The target is a stalk domain-containing protein from the bacterium Paenibacillus peoriae, possibly a single domain of it. The binder is a nanobody, a small one-domain antibody fragment that grips mainly through three variable loops, CDR1, CDR2 and CDR3.

Target sequence: MQIIRSAIMVPLRVTVNPLNFKVQVGNEKETIVLDNGLVTTTLTIGTNNYYVQSSHAIGMSTPTKLSAAPTITKGNVYVPVEMYNILYSESACRI

Starting binder sequence: QVQLVESGGGLVQPGRSLRLSCAASGYTSNILIMAWYRQAPGKQRELVASILRSGTTEYADSVKGRFTISRDNGKNTVYLQMNSLKPEDTAVYYCNVPLNDYWGQGTQVTVSS

Predicted structure:
């Protein structure tokens, strides 16, 4: 467990791989786009705004804040541990 | 197909310098993070340095002040300038794209009298 003060951070790949998200680099600076055909998520390193929506949505959702912004440590991207539950819940909702 | 091709390794005396290059081919988009790892005989692979598209860098403690990572975003190429080389820097150096878990085949760096 990493002690960051108000958040437990886990590697992005551990979060998204079980839910079959593809990981792509966004067009804007330090932005990552996750998509599994049901849910798309846009996140930006250092910014605590996560845009979670249907993969077929028009436009951008309102942002969701989590316990911390995404970070990069030793070449790997980390996200708050609760990200998995949000992505799982949003993906399951679209059955 | 994506390929990472390292170059610039070799045999050098302690205190000398080498510059490694890694070109990424087969990409049509930006690469957010590029990194150098190394693996010495009998040891686990370890991060040497990483660099973001923005230019932000991170270094292993053992190489801070001696190694400099840089990149040319237009060419999807990452460089490692290795100064003041020591025998303990002897290893195979690998280029890596962490988000996609892509690895080059490695280039040997040997630092010996």
């Amino acid at each position: 467990m990493q002690i960051i003060r108000s958040a437990i951070m886990v590697p992005l790949r551990v979060t998204v791989n079980p839910l079959n998200f593809k990981v792509q680099v966004g067009n804007e600076k330090e932005t990552i786009v996750l998509d599994n055909g049901l849910v798309t998520t846009t996140l930006t390193i250092g910014t605590n705004n996560y845009y979670v929506q249907s993969s077929h949505a028009i436009g951008m959702s309102t942002p969701t804040k989590l316990s911390a912004a995404p970070t990069i440590t030793k070449g790997n991207v980390y996200v708050p541990v609760e990200m998995y539950n949000i992505l799982y819940s949003e993906s399951a909702c679209r059955i | 197909q994506v390929q990472l091709v390292e170059s610039g390794g070799g045999l050098v005396q302690p205190g000398r310098s080498l510059r490694l290059s890694c070109a990424a081919s087969g990409y049509t988009s930006n690469i957010l993070i590029m990194a150098w790892y190394r693996q010495a005989p009998g040891k686990q692979r370890e991060l040497v340095a990483s660099i973001l598209r923005s230019g932000t860098t991170e270094y292993a403690d053992s190489v801070k002040g001696r190694f400099t990572i840089s990149r040319d975003n237009g060419k999807n190429t990452v460089y490692l300038q290795m100064n003041s080389l020591k025998p303990e820097d002897t290893a195979v150096y690998y280029c890596n794209v962490p988000l996609n878990d892509y690895w080059g085949q490695g280039t040997q760096v040997t630092v010996s009298s």

Numbering runs sequentially along each chain as shown, so antibody numbering schemes do not apply. Structures and outcomes alike are computed: a model predicts each interface and judges from it how binding changes, and nothing here is measured.

The site on the target mixes greasy and charged ground. Val23, Val25, Ile32, Ile72 and Val77 lie in strands and offer nonpolar surface. Lys29, Glu30, Lys74 and Gly75 lie in loops, and Arg13 sits in a helix. In the starting model, the binder's CDR1 places Leu32 against target Val25, Glu30 and Ile32, and Ile33 against Ile72 and Gly75. In CDR2, Leu52 touches Glu30 and Ile72, Ser54 hydrogen-bonds to Glu30, and Glu58 lies along Lys74 and hydrogen-bonds to its backbone. In CDR3, Pro98 meets Gly75, while Leu99 meets Val23, Ile32 and Val77. Leu47, from the framework, also rests on Lys74.

Each step below changes the best design so far, called the reference. Each heading gives the replacement, so pause there and guess the result.

## Step 1: Ile33Ala

With Ile33Ala, in CDR1, the predicted affinity of the binder for the target rises, and the new design becomes the reference. Ile33 touches the target's Ile72 and Gly75; Ala33 keeps only Gly75. Nearby, the binder's Leu32 now reaches Ile72, and Ser50 settles against Lys74. A plausible reading is that the smaller alanine leaves room for its neighbours to sit closer to the target, which makes up for the contact it gives away.

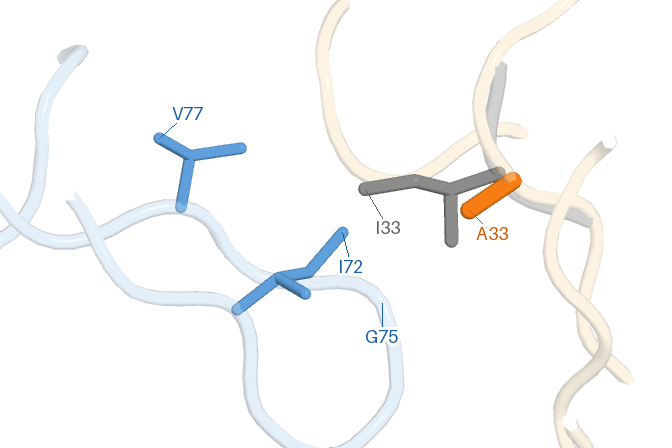
Close-up of Ile33Ala, with the old side chain gray, the new one orange, and the target's Ile72, Gly75 and Val77 blue. These views use one predicted model apiece and draw its polar contacts as dashes; a bond that most other predictions lack is treated as absent in the text.

## Step 2: Asn30Ser

It would seem that Asn30Ser, also in CDR1, leaves predicted affinity for the target where it was. The reference keeps Asn30. This residue makes only marginal contact with the target's Val25, and Ser30 does the same. Both side chains are small and polar, so the swap probably changes little that the target can feel.

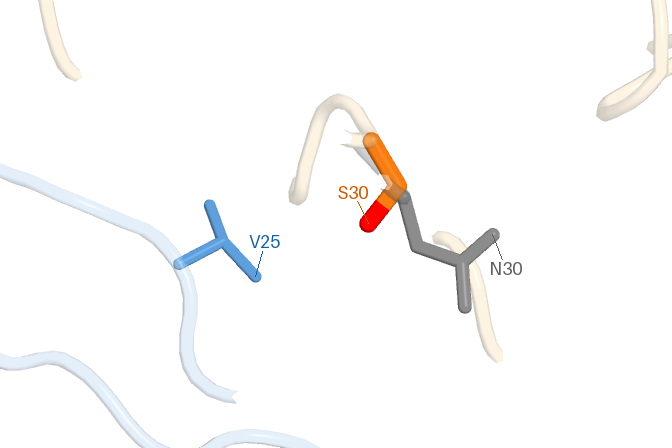
Close-up of Asn30Ser, with the target's Val25 drawn.

## Step 3: Leu52Phe

Given Leu52Phe, in CDR2, the model would expect binding that is greatly diminished, and the reference stands. In the reference, Leu52 lies against the target's Ile72. With Phe52 the model cannot settle on a placement it trusts, so there are no new contacts to read. Phenylalanine is just as greasy but bulkier, and size is the likelier problem: the space facing Ile72 may not admit an aromatic ring.

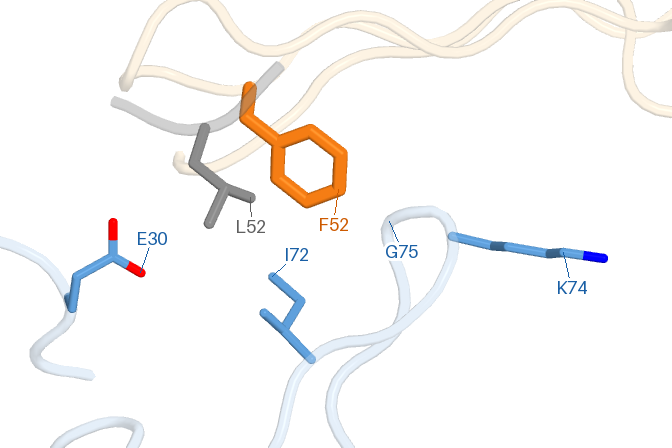
Close-up of Leu52Phe, with the target's Glu30, Ile72, Lys74 and Gly75 drawn.

## Step 4: Pro98Gly

Interface score for Pro98Gly, in CDR3, against the target: likely far worse than that of the reference, which therefore keeps its proline. Pro98 rests on the target's Gly75. Gly98 has no side chain to put there, and the predicted complex loses its definition. The missing nonpolar surface may be part of the reason, though without a dependable model the contacts cannot confirm it.

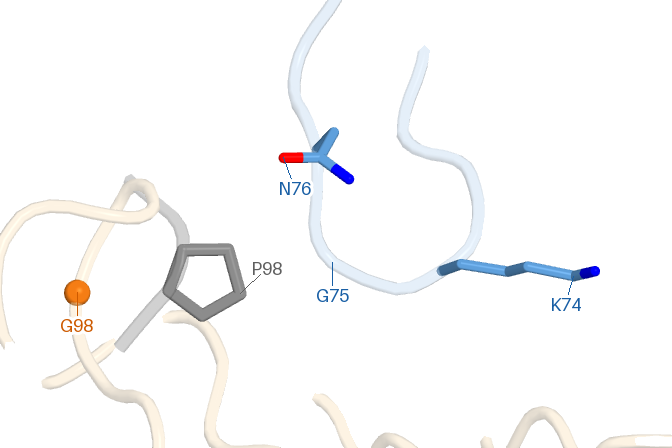
Close-up of Pro98Gly, the variant laid onto the earlier design's pose, with the target's Lys74, Gly75 and Asn76 drawn.

## Step 5: Ser50Val

With Ser50Val, in CDR2, the predicted affinity of the binder for the target stays where it was, and Ser50 remains in the reference. Serine and valine both lie against the target's Lys74. Elsewhere, the binder's Glu58 no longer packs on Lys74, and its Asp101 no longer touches Arg13. The two side chains are close in size, which may be why the direct contact survives; why the losses elsewhere cost nothing is not clear from the contacts.

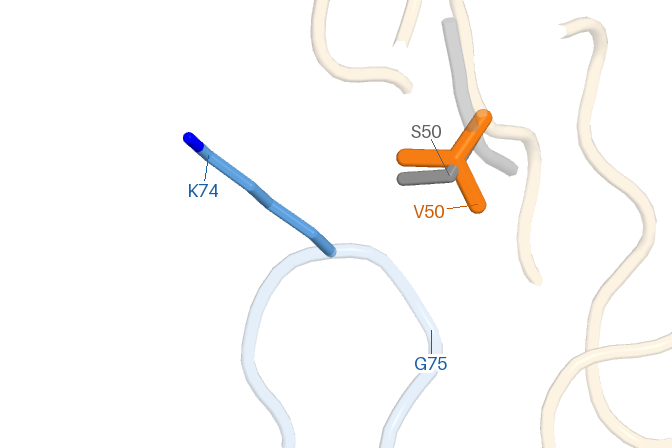
Close-up of Ser50Val, with the target's Lys74 and Gly75 drawn.

## Step 6: Glu58Ile

It would seem that Glu58Ile, at the far end of CDR2, leaves predicted affinity for the target much lower. The reference does not change. Glu58 lies along the target's Lys74 and its side chain hydrogen-bonds to that residue's backbone. Ile58 yields no reliable model of the complex. Isoleucine has neither a negative charge to set beside a lysine nor a polar group to bond with, and that loss probably explains much of the fall.

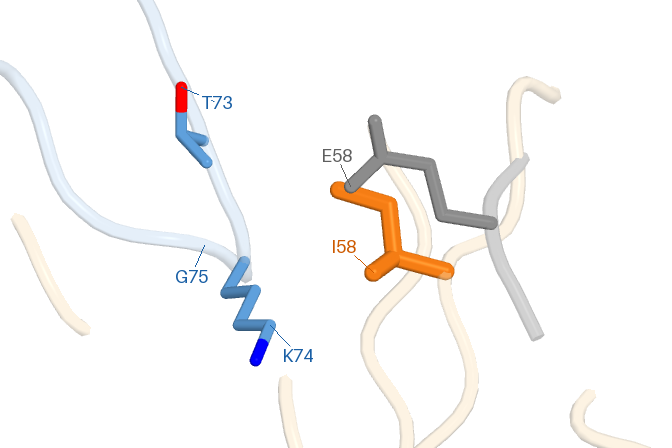
Close-up of Glu58Ile, with the target's Thr73, Lys74 and Gly75 drawn.

## Step 7: Tyr27Val, Leu32Arg and Asn100Ser

Given Tyr27Val, Leu32Arg and Asn100Ser together, the model would expect binding that is severely diminished, and none of the three is carried forward. Before the change, Tyr27 in CDR1 has no lasting contact with the target, and Asn100 in CDR3 only grazes Val23. Leu32 in CDR1 is far busier, touching the target's Val25, Glu30, Ile32 and Ile72. Afterwards the binder has no dependable placement. Putting a charged arginine among those nonpolar residues is the likeliest cause, but the three replacements arrive together and this step cannot separate them.

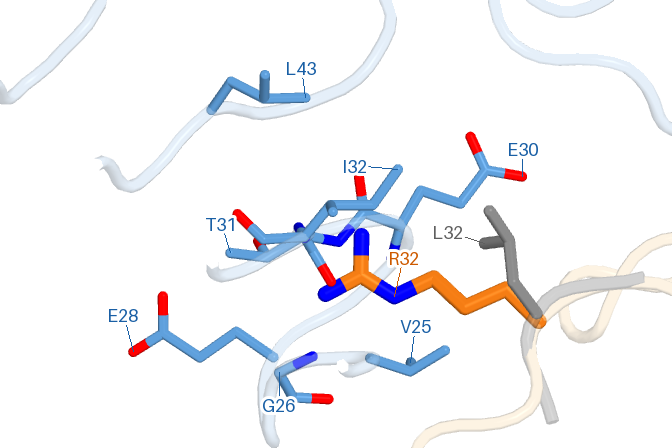
Close-up of Leu32Arg, the variant laid onto the earlier design's pose, with the target's Val25, Gly26, Glu28, Glu30, Thr31, Ile32 and Leu43 drawn.

## Step 8: Asn100Asp

Interface score for Asn100Asp, in CDR3, against the target: likely better than that of the reference, so Asp100 is carried forward. Asn100 has only a faint contact with the target's Val23. Asp100 forms a salt bridge with Arg13, and the backbone of the neighbouring Leu99 now hydrogen-bonds to Arg13 as well. In exchange, the binder's Leu32 lets go of Ile32 and Asp101 lets go of Arg13. The inference is simple: a negative side chain near a positive one gains an attraction that neutral asparagine cannot supply.

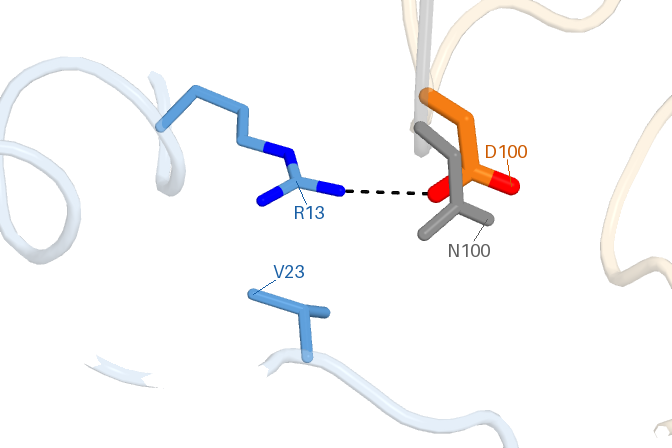
Close-up of Asn100Asp, with the target's Arg13 and Val23 drawn.

## Step 9: Thr56Lys

With Thr56Lys, in CDR2, the predicted affinity of the binder for the target stays where it was, and the reference keeps Thr56. Neither threonine nor lysine holds any lasting contact with the target. Even adding a long, charged side chain appears to matter little at a position that does not meet the target.

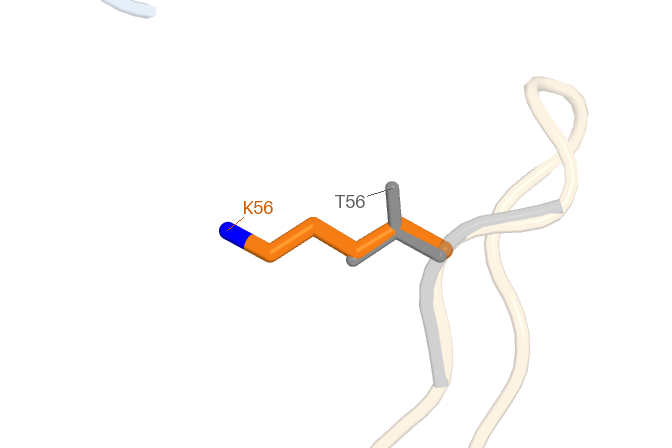
Close-up of Thr56Lys, where no target residue is close enough to be drawn.

## Step 10: Leu52Ser, Arg53Leu and Glu58Asp

It would seem that Leu52Ser, Arg53Leu and Glu58Asp, all in CDR2, together leave predicted affinity for the target higher. All three enter the reference. Ser52 still touches the target's Ile72 and adds a hydrogen bond to Glu30. Arg53, whose side chain hydrogen-bonds to the backbone of Glu28, gives way to Leu53, which lies on Lys29. Asp58 keeps both of Glu58's contacts with Lys74, the packing and the bond to its backbone.

Around them, Leu32 regains Ile32, the side chain of Ser50 bonds to the backbone of Gly75, and the backbone of Ser54 bonds to Glu30; Asn30 loses Val25. The added polar contacts may account for the gain, but this step alone does not say which replacement earns it.

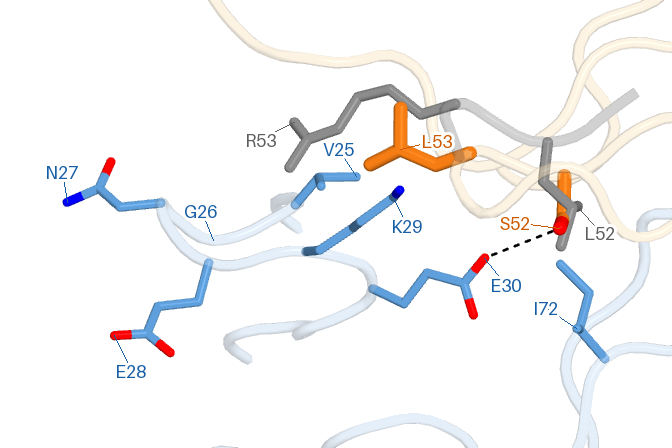
Close-up of Arg53Leu and Leu52Ser, with the target's Val25, Gly26, Asn27, Glu28, Lys29, Glu30 and Ile72 drawn.

## Step 11: Ser50Met, Leu53Glu and Ser54Tyr

Given Ser50Met, Leu53Glu and Ser54Tyr together, the model would expect binding that is much diminished, and the reference keeps its CDR2. There, Ser50 touches the target's Lys74 and bonds to the backbone of Gly75, Leu53 lies on Lys29, and Ser54 holds Glu30 through both its side chain and its backbone. With all three replaced, the model finds no placement worth trusting. Two small serines give way to much larger side chains, so crowding is a reasonable suspicion, but the blame cannot be divided.

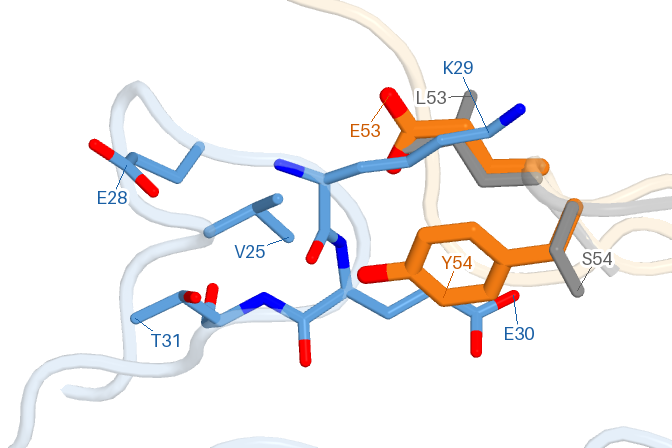
Close-up of Ser54Tyr and Leu53Glu, the variant laid onto the earlier design's pose, with the target's Val25, Glu28, Lys29, Glu30 and Thr31 drawn.

## Step 12: Pro98Ser

Interface score for Pro98Ser, in CDR3, against the target: likely worse than that of the reference, which keeps Pro98. Proline's contact with the target's Gly75 disappears, and Ser98 hydrogen-bonds to Asn76 instead. It appears that the new polar contact does not repay the nonpolar one. The predicted drop is plain, though smaller than the one glycine brings at this position.

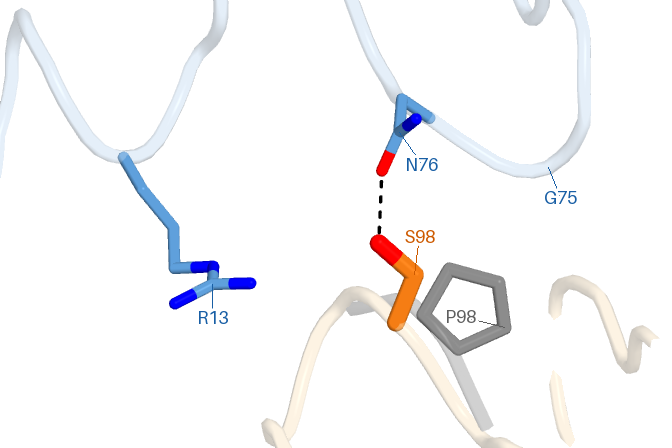
Close-up of Pro98Ser, with the target's Arg13, Gly75 and Asn76 drawn.

## Step 13: Leu99Glu

With Leu99Glu, in CDR3, the predicted affinity of the binder for the target falls a long way, and Leu99 stays in the reference. On paper Glu99 looks well occupied: it forms a salt bridge with the target's Arg13, bonds to the backbone of Val77 and packs on Val77. What goes is leucine's contact with Val23, the backbone bond from residue 99 to Arg13, and Ser50's bond to the backbone of Gly75. Perhaps a charged side chain is simply costly among these valines, and Arg13 already has a partner in the binder's Asp100.

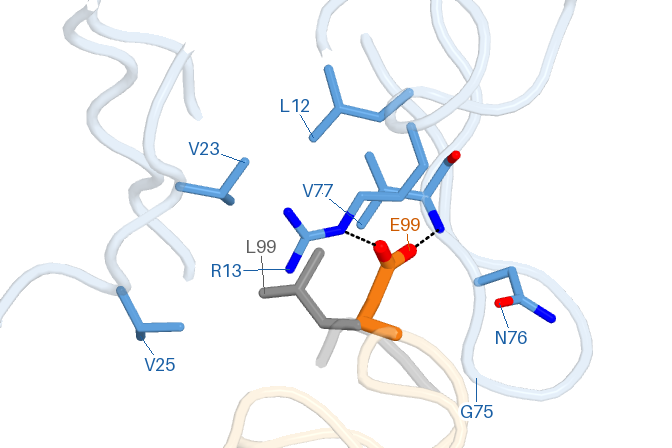
Close-up of Leu99Glu, with the target's Leu12, Arg13, Val23, Val25, Gly75, Asn76 and Val77 drawn.

## Step 14: Leu53Val

It would seem that Leu53Val, in CDR2, leaves predicted affinity for the target lower, so the reference is unchanged. Leu53 lies on the target's Lys29; Val53 touches Glu30 instead. Valine is smaller, and it has no polar group with which to make up for the lost contact, which may be enough to explain the decline.

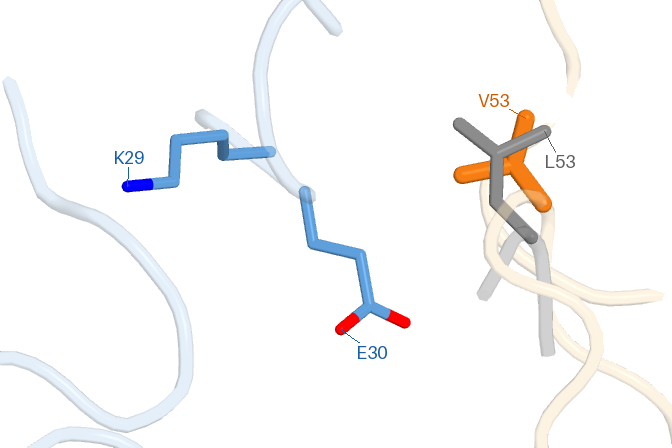
Close-up of Leu53Val, with the target's Lys29 and Glu30 drawn.

## Step 15: Leu53Arg

Given Leu53Arg, the model would expect binding that is unaltered, and Leu53 stays in the reference. Arg53 exchanges packing on the target's Lys29 for hydrogen bonds from its side chain to the backbone of Gly26, Asn27 and Lys29, plus a backbone bond to Glu30 and packing on it. Asn30 also gains a bond to the backbone of Gly26, while Ser50 loses its bond to that of Gly75. The new polar contacts plausibly balance what is lost.

This replacement also restores the arginine removed in step 10. Since the prediction does not suffer, that step's gain probably owes little to Arg53Leu and more to Leu52Ser, Glu58Asp or the pair.

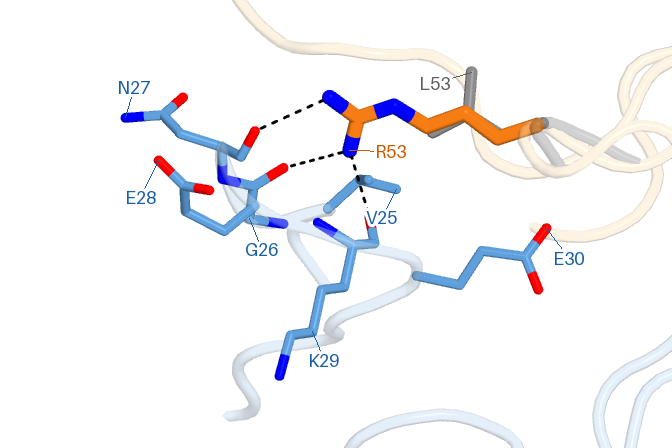
Close-up of Leu53Arg, with the target's Val25, Gly26, Asn27, Glu28, Lys29 and Glu30 drawn.

## Step 16: Leu32Asp

Interface score for Leu32Asp, in CDR1, against the target: likely far worse than that of the reference, which keeps Leu32. The leucine touches the target's Glu30, Ile32 and Ile72. With Asp32 no trustworthy arrangement emerges. A negative charge suits neither the two isoleucines nor the like-charged Glu30, so the predicted collapse is unsurprising.

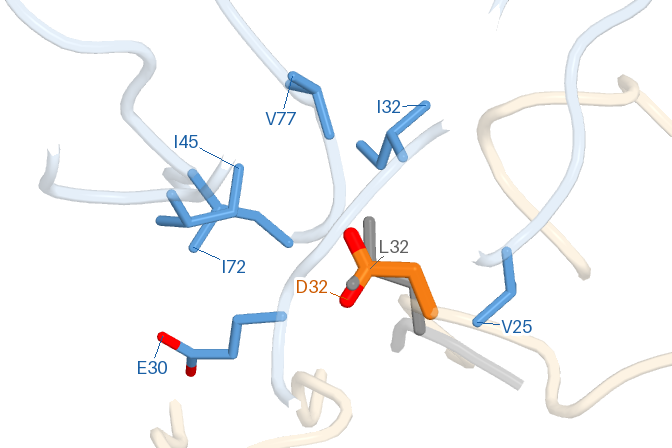
Close-up of Leu32Asp, with the target's Val25, Glu30, Ile32, Ile45, Ile72 and Val77 drawn.

## The final design

The best design is the reference left standing after step 10. It carries Ile33Ala, Leu52Ser, Arg53Leu, Glu58Asp and Asn100Asp, and it is predicted to bind far better than the starting design. The model's confidence in its interface is moderate.

Final binder sequence: QVQLVESGGGLVQPGRSLRLSCAASGYTSNILAMAWYRQAPGKQRELVASISLSGTTDYADSVKGRFTISRDNGKNTVYLQMNSLKPEDTAVYYCNVPLDDYWGQGTQVTVSS

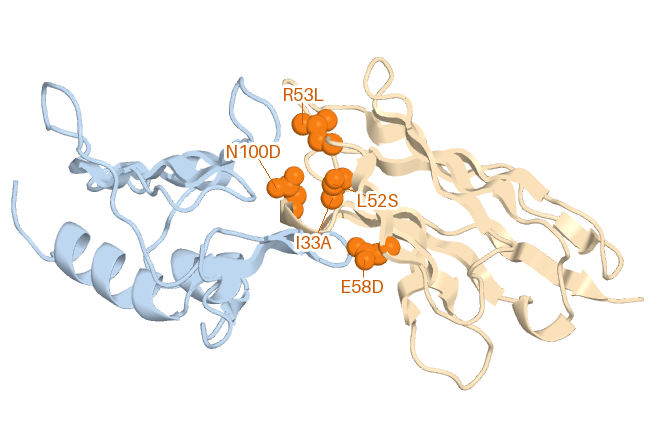
The whole final complex, with the target pale blue, the binder pale orange, and the side chains that differ from the start shown as orange spheres.

## What this target wants from a binder

The predictions favor a greasy centre with polar and charged contacts around it. Binder position 32 carries much of that centre and favors leucine, facing Ile32 and Ile72. Aspartate there is predicted to fail badly on its own, and arginine fails in company with two other replacements. Position 99 also favors leucine, against Val23; glutamate does badly even though it finds Arg13. Position 98 favors proline against Gly75, with serine worse and glycine worse still.

Around this centre, charge should be matched. Aspartate at position 100 pairs with Arg13. An acidic residue at 58 suits Lys74: glutamate and aspartate make the same contacts there, while isoleucine is strongly disfavored.

Small side chains are favored at two places close to the target. Alanine at 33 improves on isoleucine. At 52, serine arrives as part of an improving set and can bond to Glu30, whereas phenylalanine is strongly disfavored. Ser54 also holds Glu30, but its only replacement, tyrosine, is tested alongside others, so its own importance is unproven. Position 50 tolerates valine in an earlier reference; methionine is seen only within a failing trio.

Position 53 accepts leucine or arginine about equally, but not valine. Positions 30 and 56 make little or no contact, and the single replacements tried there change nothing noticeable. Above all, the predictions advise against placing charge in the greasy centre, bulk at position 52, or a residue at 58 that cannot answer Lys74.